# Reading a binder interface, one mutation at a time

The target is a YCII-related domain-containing protein from bacteria, and the sequence shown may be one domain of it. The binder is a 64-residue minibinder.

Target sequence: MKSTFVAISSASLNRDSSKGAREQPFWDEHAAFIDRLVDEGFILMGGPLVGEAGMPHGALLIVKAEDENEVREKLKNDPWFMRGILKLESVKRWEIFIDAKK

Starting binder sequence: NKKGGEKMTKAEYFDKDLIIDAKIMNLKRKKRKGESEFSDEEIDEMVDKLDALSKEIFDEYKNQ

This is the structural model for those sequences.
């Protein structure tokens, strides 16, 4: 049985702050990896977290998985995680009680 | 003509860059999947425009 998880990531030590996201190494491989996880139905929604507070270059993913370990195991294969361009800040199971679309 | 005190902060630049990056990634995905209301040529033009915008924003941030 699959649950919904919130995964939050941020820029890590090897992200070159003098360049934009698309100019980091392995951007094409990272994009293809994300695209594959969307196609598999693992990633349901996602995008950057923006604002001046908190963690720069933060991103949020809403994912479906059997448990937290599956989320971490799948995401660790992202070329940007493997290269230390991104790091995973948290993974939390999300129990949705309020859903205005339903 | 430049307005005084309206320099783009590092955080504002990074937010804009990440948003443009996400838009480009999504457009490229839709093109590869054939799941867009736009033709491949239209998507390529949209990506080119977003890429140019990203470079303009970077140049503005770097040279301010």
């Amino acid at each position: 049985m699959k649950s919904t998880f919130v995964a939050i990531s941020s820029a890590s030590l090897n992200r070159d702050s003098s360049k934009g996201a698309r100019e980091q190494p392995f951007w094409d491989e990272h994009a293809a990896f994300i695209d594959r996880l969307v196609d598999e139905g693992f990633i349901l929604m996602g995008g950057p977290l923006v604002g001046e507070a908190g963690m720069p270059h933060g991103a949020l993913l809403i994912v479906k998985a059997e448990d937290e370990n599956e989320v971490r195991e799948k995401l660790k294969n992202d070329p940007w995680f493997m290269r230390g361009i991104l790091k995973l800040e948290s993974v939390k199971r999300w129990e949705i009680f309020i859903d205005a679309k339903k | 003509n430049k307005k005084g005190g309206e320099k783009m902060t590092k955080a504002e630049y990074f937010d804009k860059d990440l948003i443009i990056d996400a838009k480009i990634m999504n457009l490229k995905r839709k093109k590869r999947k054939g799941e867009s209301e736009f033709s491949d040529e239209e998507i390529d033009e949209m990506v080119d425009k977003l890429d140019a915008l990203s470079k303009e924003i970077f140049d503005e941030y770097k040279n301010q």

In the starting model, helix 1 of the binder does most of the touching. Its first half lies near target loop residues such as Ser17 and Gly20 and strand residues such as Pro48 and Val50. Its second half runs along target helix residues: Arg22, Trp27, Ala31, Ile34, Asp35, Val38 and Asp39. Helix 2 adds a salt bridge from binder Asp51 to target Arg22. The site is thus mixed, with nonpolar patches beside both positive and negative charges.

Every structure and every outcome below is a model's computed opinion of the interface; nothing here was measured in a lab. The template is always the best-predicted design so far, and a mutation is carried forward only when its design replaces the template.

1. The first design carries R32Y, on helix 1. In the template, binder Arg32 forms a salt bridge with target Asp35. Would R32Y be considered an affinity-maturing change? No, it is predicted to erode affinity, so Arg32 stays. The model gives no dependable placement for Tyr32. A likely reason is charge: tyrosine is neutral and cannot replace arginine's salt bridge to an acidic residue.

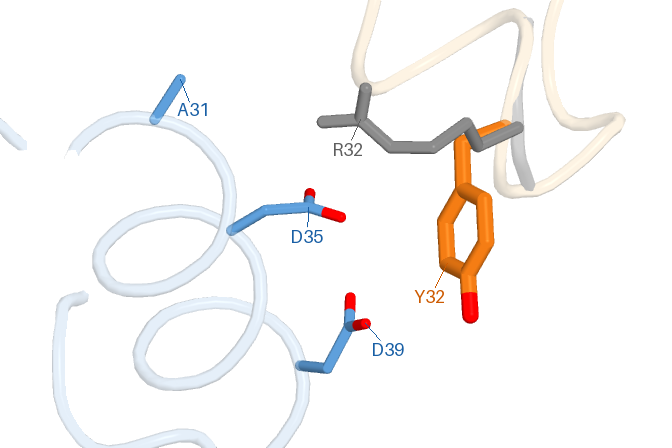
Close-up of R32Y, the variant laid onto the earlier design's pose, with the old side chain gray, the new one orange, and target residues Ala31, Asp35 and Asp39 blue. These views use one predicted model apiece and draw its polar contacts as dashes; only those that persist from model to model count as bonds in the text.

2. Next comes E12D, near the start of helix 1. Binder Glu12 has no lasting contact with the target. Hypothetically, would E12D make this binder worse at binding the target or better? Neither, by prediction, and the template is unchanged. Asp12 makes no lasting contact either. The swap keeps the negative charge and shortens the side chain by one carbon, at a place where the target seems not to notice.

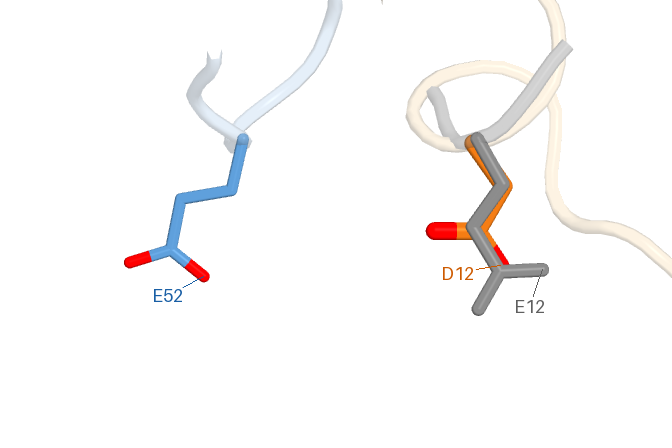
Close-up of E12D, with target residue Glu52 drawn.

3. This design carries F14M, on helix 1. Binder Phe14 rests against target Ser17 and His57. Is the F14M variant likely to gain or lose affinity for the target? It is predicted to gain, and Met14 enters the template. Met14 keeps the contact with His57 but gives up the one with Ser17. The contact list therefore doesn't explain the gain; it shows only that a flexible nonpolar side chain is accepted here.

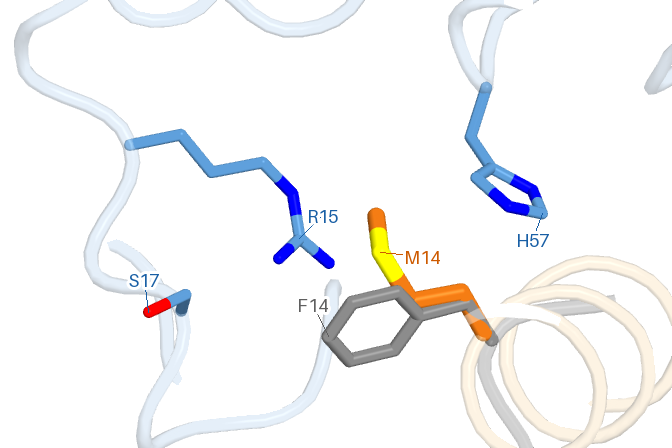
Close-up of F14M, with target residues Arg15, Ser17 and His57 drawn.

4. Now D21G, in the middle of helix 1. Binder Asp21 sits against target Ala21, Arg22 and Trp27, and hydrogen-bonds to Trp27. Would D21G count as affinity-maturing? No, it is predicted to erode affinity by a large margin, and Asp21 stays. Gly21 cannot be placed reliably. Glycine has no side chain, so it probably forfeits both the packing and the hydrogen bond.

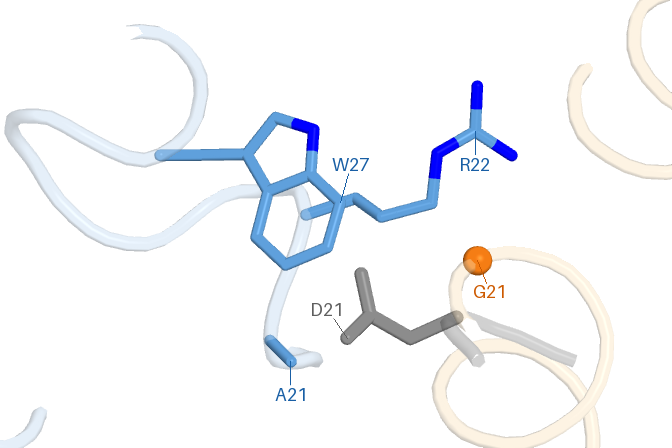
Close-up of D21G, with target residues Ala21, Arg22 and Trp27 drawn.

5. The following design moves to helix 2 with F58Y. Binder Phe58 only grazes target Ser18 and Lys19. Hypothetically, does F58Y make the binder better or worse? Worse, the model predicts, and Phe58 is kept. No trustworthy position emerges for Tyr58. The two side chains share an aromatic ring, so the added polar hydroxyl may be what is unwelcome, though such light contacts explain little.

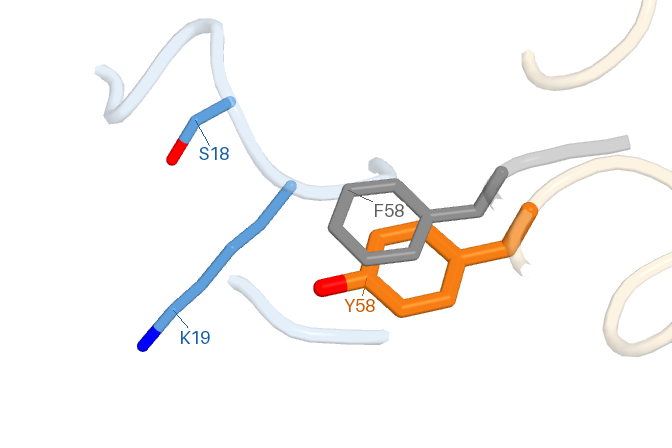
Close-up of F58Y, with target residues Ser18 and Lys19 drawn.

6. A11E puts a longer, charged side chain near the start of helix 1. Binder Ala11 makes only a marginal contact with target His57. Should we expect this variant to gain or lose affinity? Likely neither; predicted affinity about holds, and the template keeps Ala11. Glu11 now lies against target Ala53. One light contact has been exchanged for another, which may be why little changes.

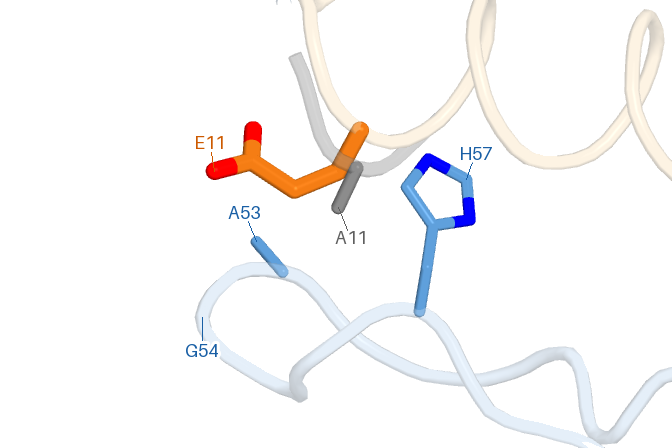
Close-up of A11E, with target residues Ala53, Gly54 and His57 drawn.

7. D15Y is another helix 1 mutation. Binder Asp15 rests on target Val50, and its side chain hydrogen-bonds to the backbone of target Gly51. Would D15Y be an affinity-maturing change? No, it is predicted to erode affinity severely, and Asp15 remains. The model leaves Tyr15 without a settled position. Tyrosine is much larger and lacks the negative charge, so it probably cannot take over aspartate's role in this pose.

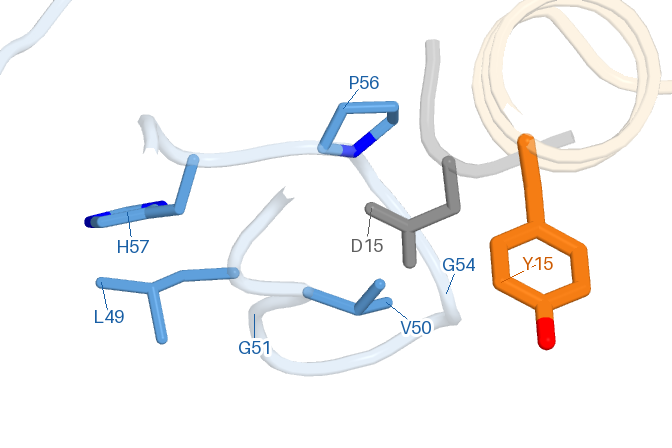
Close-up of D15Y, with target residues Leu49, Val50, Gly51, Gly54, Pro56 and His57 drawn.

8. Four mutations arrive together: M14F + D15S + L18I + K62M. In the template, binder Met14 touches target His57, Asp15 packs on Val50 and hydrogen-bonds to the backbone of Gly51, Leu18 packs on Pro48 and His57, and Lys62 has no lasting contact. Would the set make the binder better or worse? Much worse, by prediction, so none is carried forward. None of the new side chains is placed with any certainty. Serine is shorter than aspartate and uncharged, which may contribute, but the four effects cannot be separated.

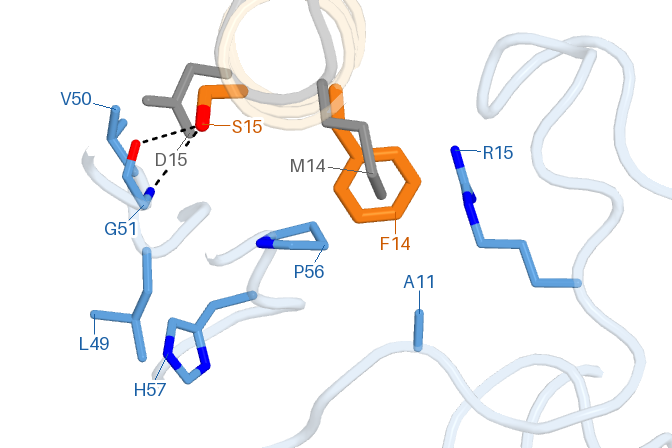
Close-up of M14F and D15S, with target residues Ala11, Arg15, Leu49, Val50, Gly51, Pro56 and His57 drawn.

9. I19H changes a nonpolar residue of helix 1. Binder Ile19 packs on target Val50. Is I19H likely to gain or lose affinity? It is predicted to lose affinity, and Ile19 stays. The model offers no clear view of His19 against the target. Histidine is more polar than isoleucine, so it is probably a poorer partner for a nonpolar valine.

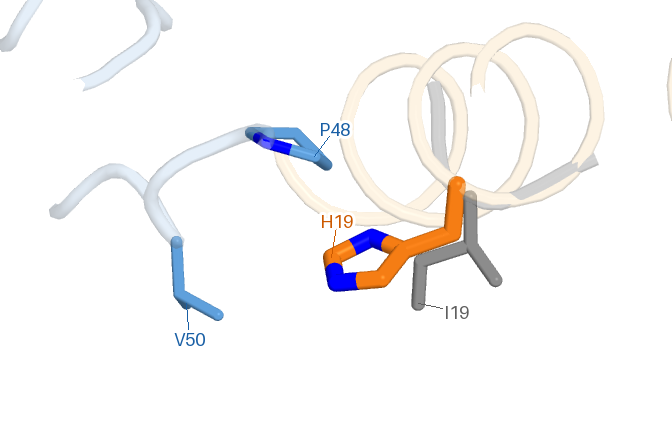
Close-up of I19H, with target residues Pro48 and Val50 drawn.

10. M25F lies farther along helix 1. Binder Met25 packs on target Trp27, Ala31 and Ile34. Would M25F be considered an affinity-maturing change? Yes, it is predicted to mature affinity, and Phe25 joins Met14 in the template. Phe25 keeps Ala31 and Ile34, releases Trp27 and reaches Asp35. A plausible reason is that the broad nonpolar ring suits the Ala31 and Ile34 surface.

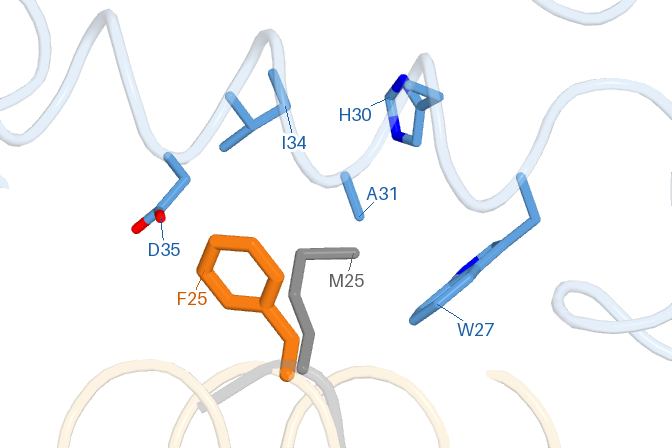
Close-up of M25F, with target residues Trp27, His30, Ala31, Ile34 and Asp35 drawn.

11. Another group follows: K3E + D15Y + D21G + K28R. In the current template, binder Asp15 packs on target Val50 and hydrogen-bonds to His57 and to the backbone of Gly51. Asp21 packs on Ala21, Arg22 and Trp27, with a hydrogen bond to Trp27. Lys28 grazes Trp27, and Lys3 has no lasting contact. Better or worse at binding? Better, the model predicts, and all four enter the template.

    The binder also shifts on the target. Tyr15 now packs on Val50 and Pro56, while Gly21 touches Arg22 and Trp27 only lightly. Glu3 and Arg28 have no lasting contact. Elsewhere, binder Lys10 gains a hydrogen bond to the backbone of target Ser17, and both Lys10 and Ala11 meet Met55. In exchange, Asp17 loses its salt bridge to Arg15, Ile19 leaves Val50 and Ala22 leaves Pro48. D15Y and D21G each did badly alone in earlier templates, so the new pose may be what accommodates them; no single mutation can claim the gain.

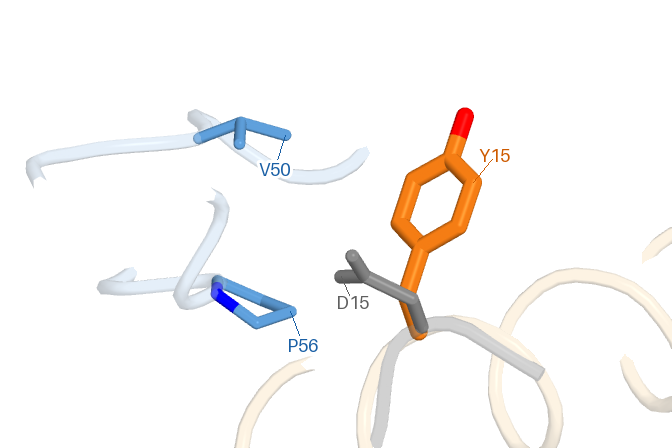
Close-up of D15Y, the old binder laid onto the new pose, with target residues Val50 and Pro56 drawn.

12. L18Q brings a polar side chain to helix 1. In the shifted pose, binder Leu18 packs on target Pro48 and Pro56. Is L18Q likely to gain or lose affinity? It is predicted to gain, and Gln18 is carried forward. Gln18 still packs on both prolines. Nearby, binder Ile24 gains contact with target Arg22 and Trp27, and Arg28 forms a salt bridge with Asp28. Tyr15 leaves Pro56, and binder Ser54 loses its packing and hydrogen bond with Arg22. The new salt bridge may help, but the contacts give no clear cause.

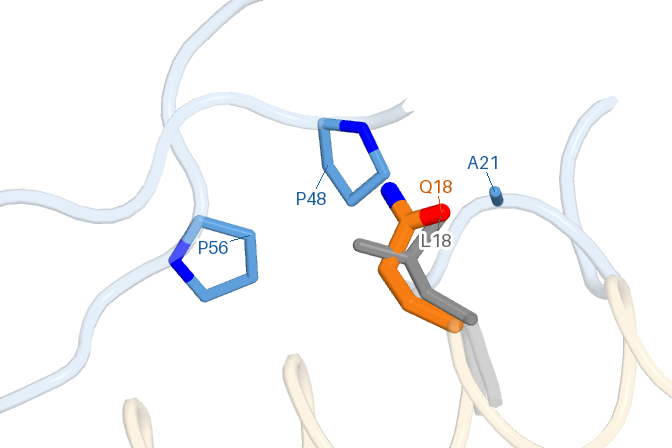
Close-up of L18Q, with target residues Ala21, Pro48 and Pro56 drawn.

13. F58N returns to helix 2. Binder Phe58 now packs on target Lys19 and Glu23. Would F58N be affinity-maturing? No, it is predicted to erode affinity heavily, and Phe58 stays. Asn58 hydrogen-bonds to Glu23, but its surroundings rearrange. Binder Tyr13 leaves Lys19 and Gly20 for a hydrogen bond to Glu23, Met14 gains Ser18, and Asp17 comes near Glu23, where two negative charges should repel. Losing the large nonpolar ring probably costs more than the new hydrogen bonds return.

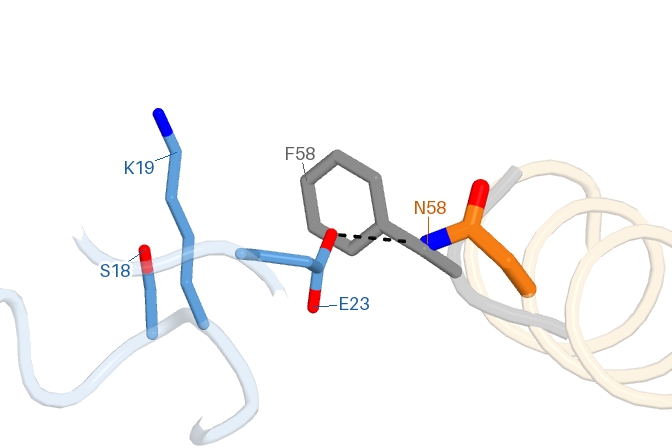
Close-up of F58N, with target residues Ser18, Lys19 and Glu23 drawn.

14. G21Y fills the position that glycine now holds. Binder Gly21 lightly touches target Arg22 and Trp27. Hypothetically, would G21Y leave the binder worse or better? Worse, by prediction, so Gly21 is retained. Yet Tyr21 packs on Ala21, Arg22 and Trp27 and hydrogen-bonds to His30. More contacts do not bring a better prediction here, and the contacts don't say why; accommodating so large a side chain may carry a cost.

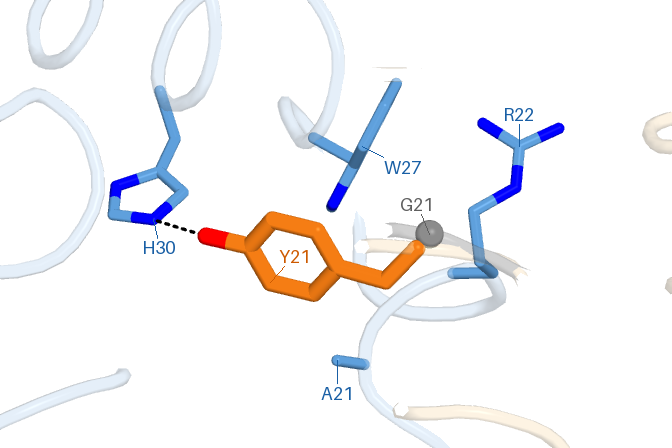
Close-up of G21Y, with target residues Ala21, Arg22, Trp27 and His30 drawn.

15. I24V trims a helix 1 side chain by one carbon. Binder Ile24 packs on target Arg22 and Trp27. Does this variant look likely to gain or lose affinity? Likely neither; predicted affinity roughly holds, and the template keeps Ile24. Val24 retains Trp27 but not Arg22. Binder Ser54 picks up contact with Arg22, while Lys55 no longer sits near that like-charged residue. These small changes may offset one another.

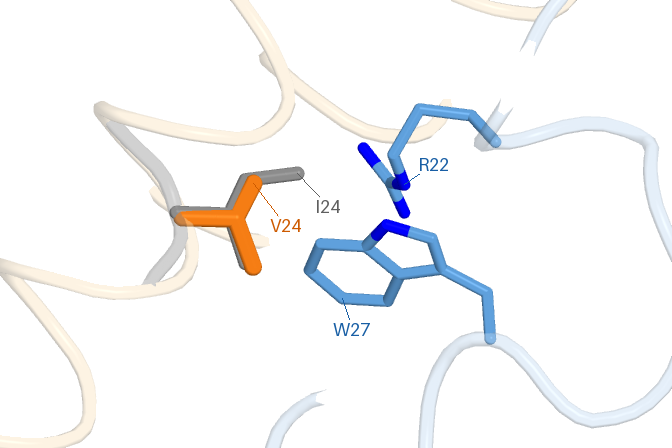
Close-up of I24V, with target residues Arg22 and Trp27 drawn.

16. This design combines F25W + R29Y + K55P + Y61H. Binder Phe25 packs on target Ala31, Ile34 and Asp35. Arg29 forms salt bridges with Asp35 and Asp39, hydrogen-bonds to the backbone of Asp35 and packs on Asp35 and Val38. Lys55 lies near like-charged Arg22, and Tyr61 brushes Ser18. Would the combination mature affinity? No, it is predicted to erode it greatly, and the template is unchanged. None of the four replacements gets a reliable placement. R29Y removes a positive charge facing two acidic residues, a likely part of the cost, but the shares cannot be divided.

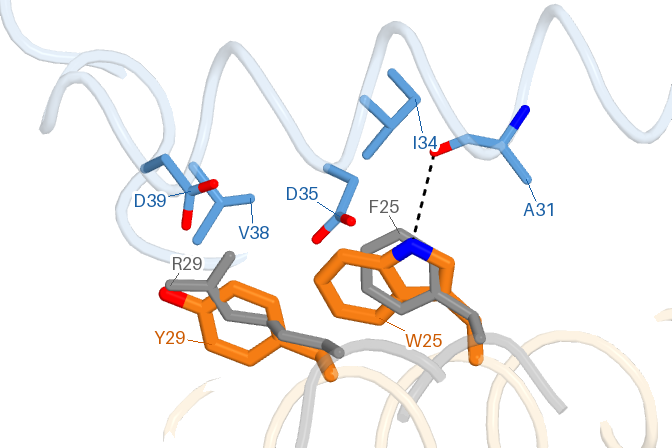
Close-up of F25W and R29Y, with target residues Ala31, Ile34, Asp35, Val38 and Asp39 drawn.

17. Another foursome is D17G + Q18K + G21A + F25Y, all on helix 1. Binder Asp17 packs on target Gly20 and Arg22 and hydrogen-bonds to the backbone of Ala21 and Arg22. Gln18 packs on Pro48 and Pro56, Gly21 lightly touches Arg22 and Trp27, and Phe25 packs on Ala31, Ile34 and Asp35. Better or worse? Far worse, the model predicts, and nothing is carried forward. It cannot say with assurance where the new side chains go. Glycine cannot supply Asp17's side-chain hydrogen bonds, which may matter, but this design alone cannot assign blame.

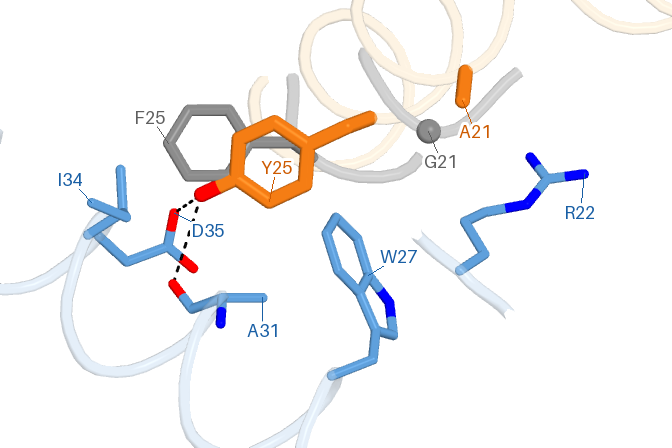
Close-up of F25Y and G21A, with target residues Arg22, Trp27, Ala31, Ile34 and Asp35 drawn.

18. D17E tests position 17 by itself. Binder Asp17 has the contacts just described: packing on target Gly20 and Arg22, and hydrogen bonds to the backbone of Ala21 and Arg22. Is D17E likely to gain or lose affinity? It is predicted to lose a great deal, and Asp17 stays. Glu17 has no firm modelled position. Since the charge is unchanged and the side chain is one carbon longer, length is probably what matters.

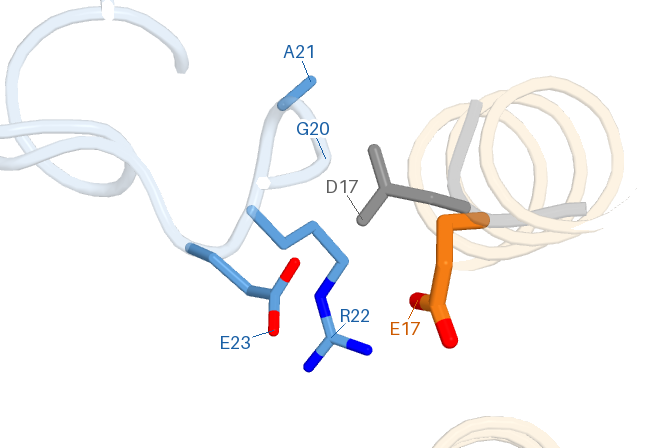
Close-up of D17E, with target residues Gly20, Ala21, Arg22 and Glu23 drawn.

19. K10L changes a residue near the start of helix 1. Binder Lys10 hydrogen-bonds to the backbone of target Ser17 and packs on Met55. Would K10L be an affinity-maturing change? No, it is predicted to erode affinity, and Lys10 remains. Leu10 still packs on Met55, but the hydrogen bond is gone. Leucine's side chain cannot form one, which is the likely reason.

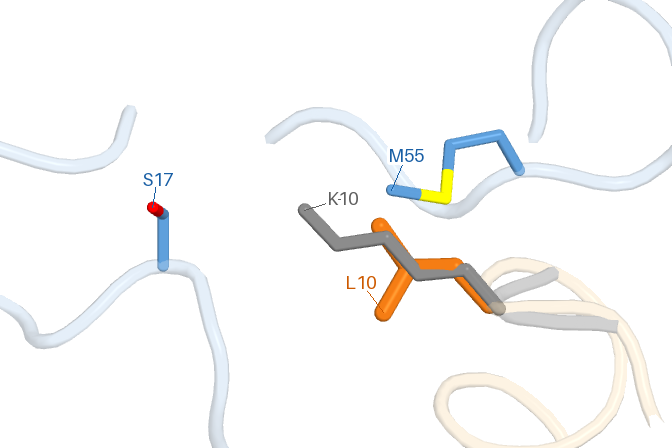
Close-up of K10L, with target residues Ser17 and Met55 drawn.

The best design overall is therefore the template set by L18Q. Relative to the start it carries K3E, F14M, D15Y, L18Q, D21G, M25F and K28R, and it is predicted to bind far better than the starting design.

Final binder sequence: NKEGGEKMTKAEYMYKDQIIGAKIFNLRRKKRKGESEFSDEEIDEMVDKLDALSKEIFDEYKNQ

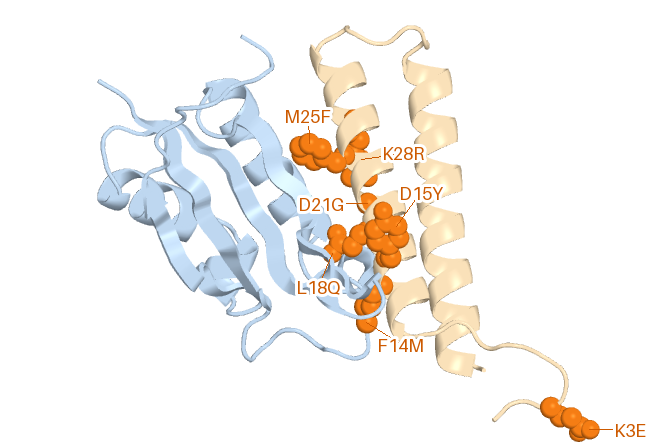
The whole final complex, with the target pale blue, the binder pale orange, and the side chains that differ from the start shown as orange spheres.

What does this target want from a binder? The predictions favor a helix with positive side chains at its far end, facing the target's Asp35 and Asp39. Binder Arg29, Arg32 and Lys33 fill that role in the final model. Only Arg32 was tested alone, and a neutral tyrosine there was disfavored.

Beside them, position 25 favors a nonpolar aromatic side chain against Ala31 and Ile34. Phenylalanine improved on methionine, while tryptophan and tyrosine appeared only in losing groups, so their own effects remain unknown.

Position 17 favors aspartate, short and able to hydrogen-bond to the backbone of target Ala21 and Arg22; even glutamate was strongly disfavored. Position 10 favors lysine, which pairs a hydrogen bond at Ser17 with packing on Met55. Position 58 favors phenylalanine near Lys19 and Glu23, since both tyrosine and asparagine did worse. Position 14 accepts methionine, and position 18 favors glutamine over leucine against the two prolines, for reasons the contacts leave unclear.

Positions 15 and 21 call for caution. Tyrosine at 15 and glycine at 21 were disfavored alone but belong to a group that gained as the pose shifted. In that later pose, tyrosine at 21 was disfavored despite its extra contacts. Positions 12 and 24 tolerated small trims, and position 11 tolerated glutamate in the earlier pose.

The predictions advise against removing positive charge opposite the acidic residues, altering the length of Asp17, or judging a mutation by its number of contacts alone. They also favor retesting a mutation once the pose has moved.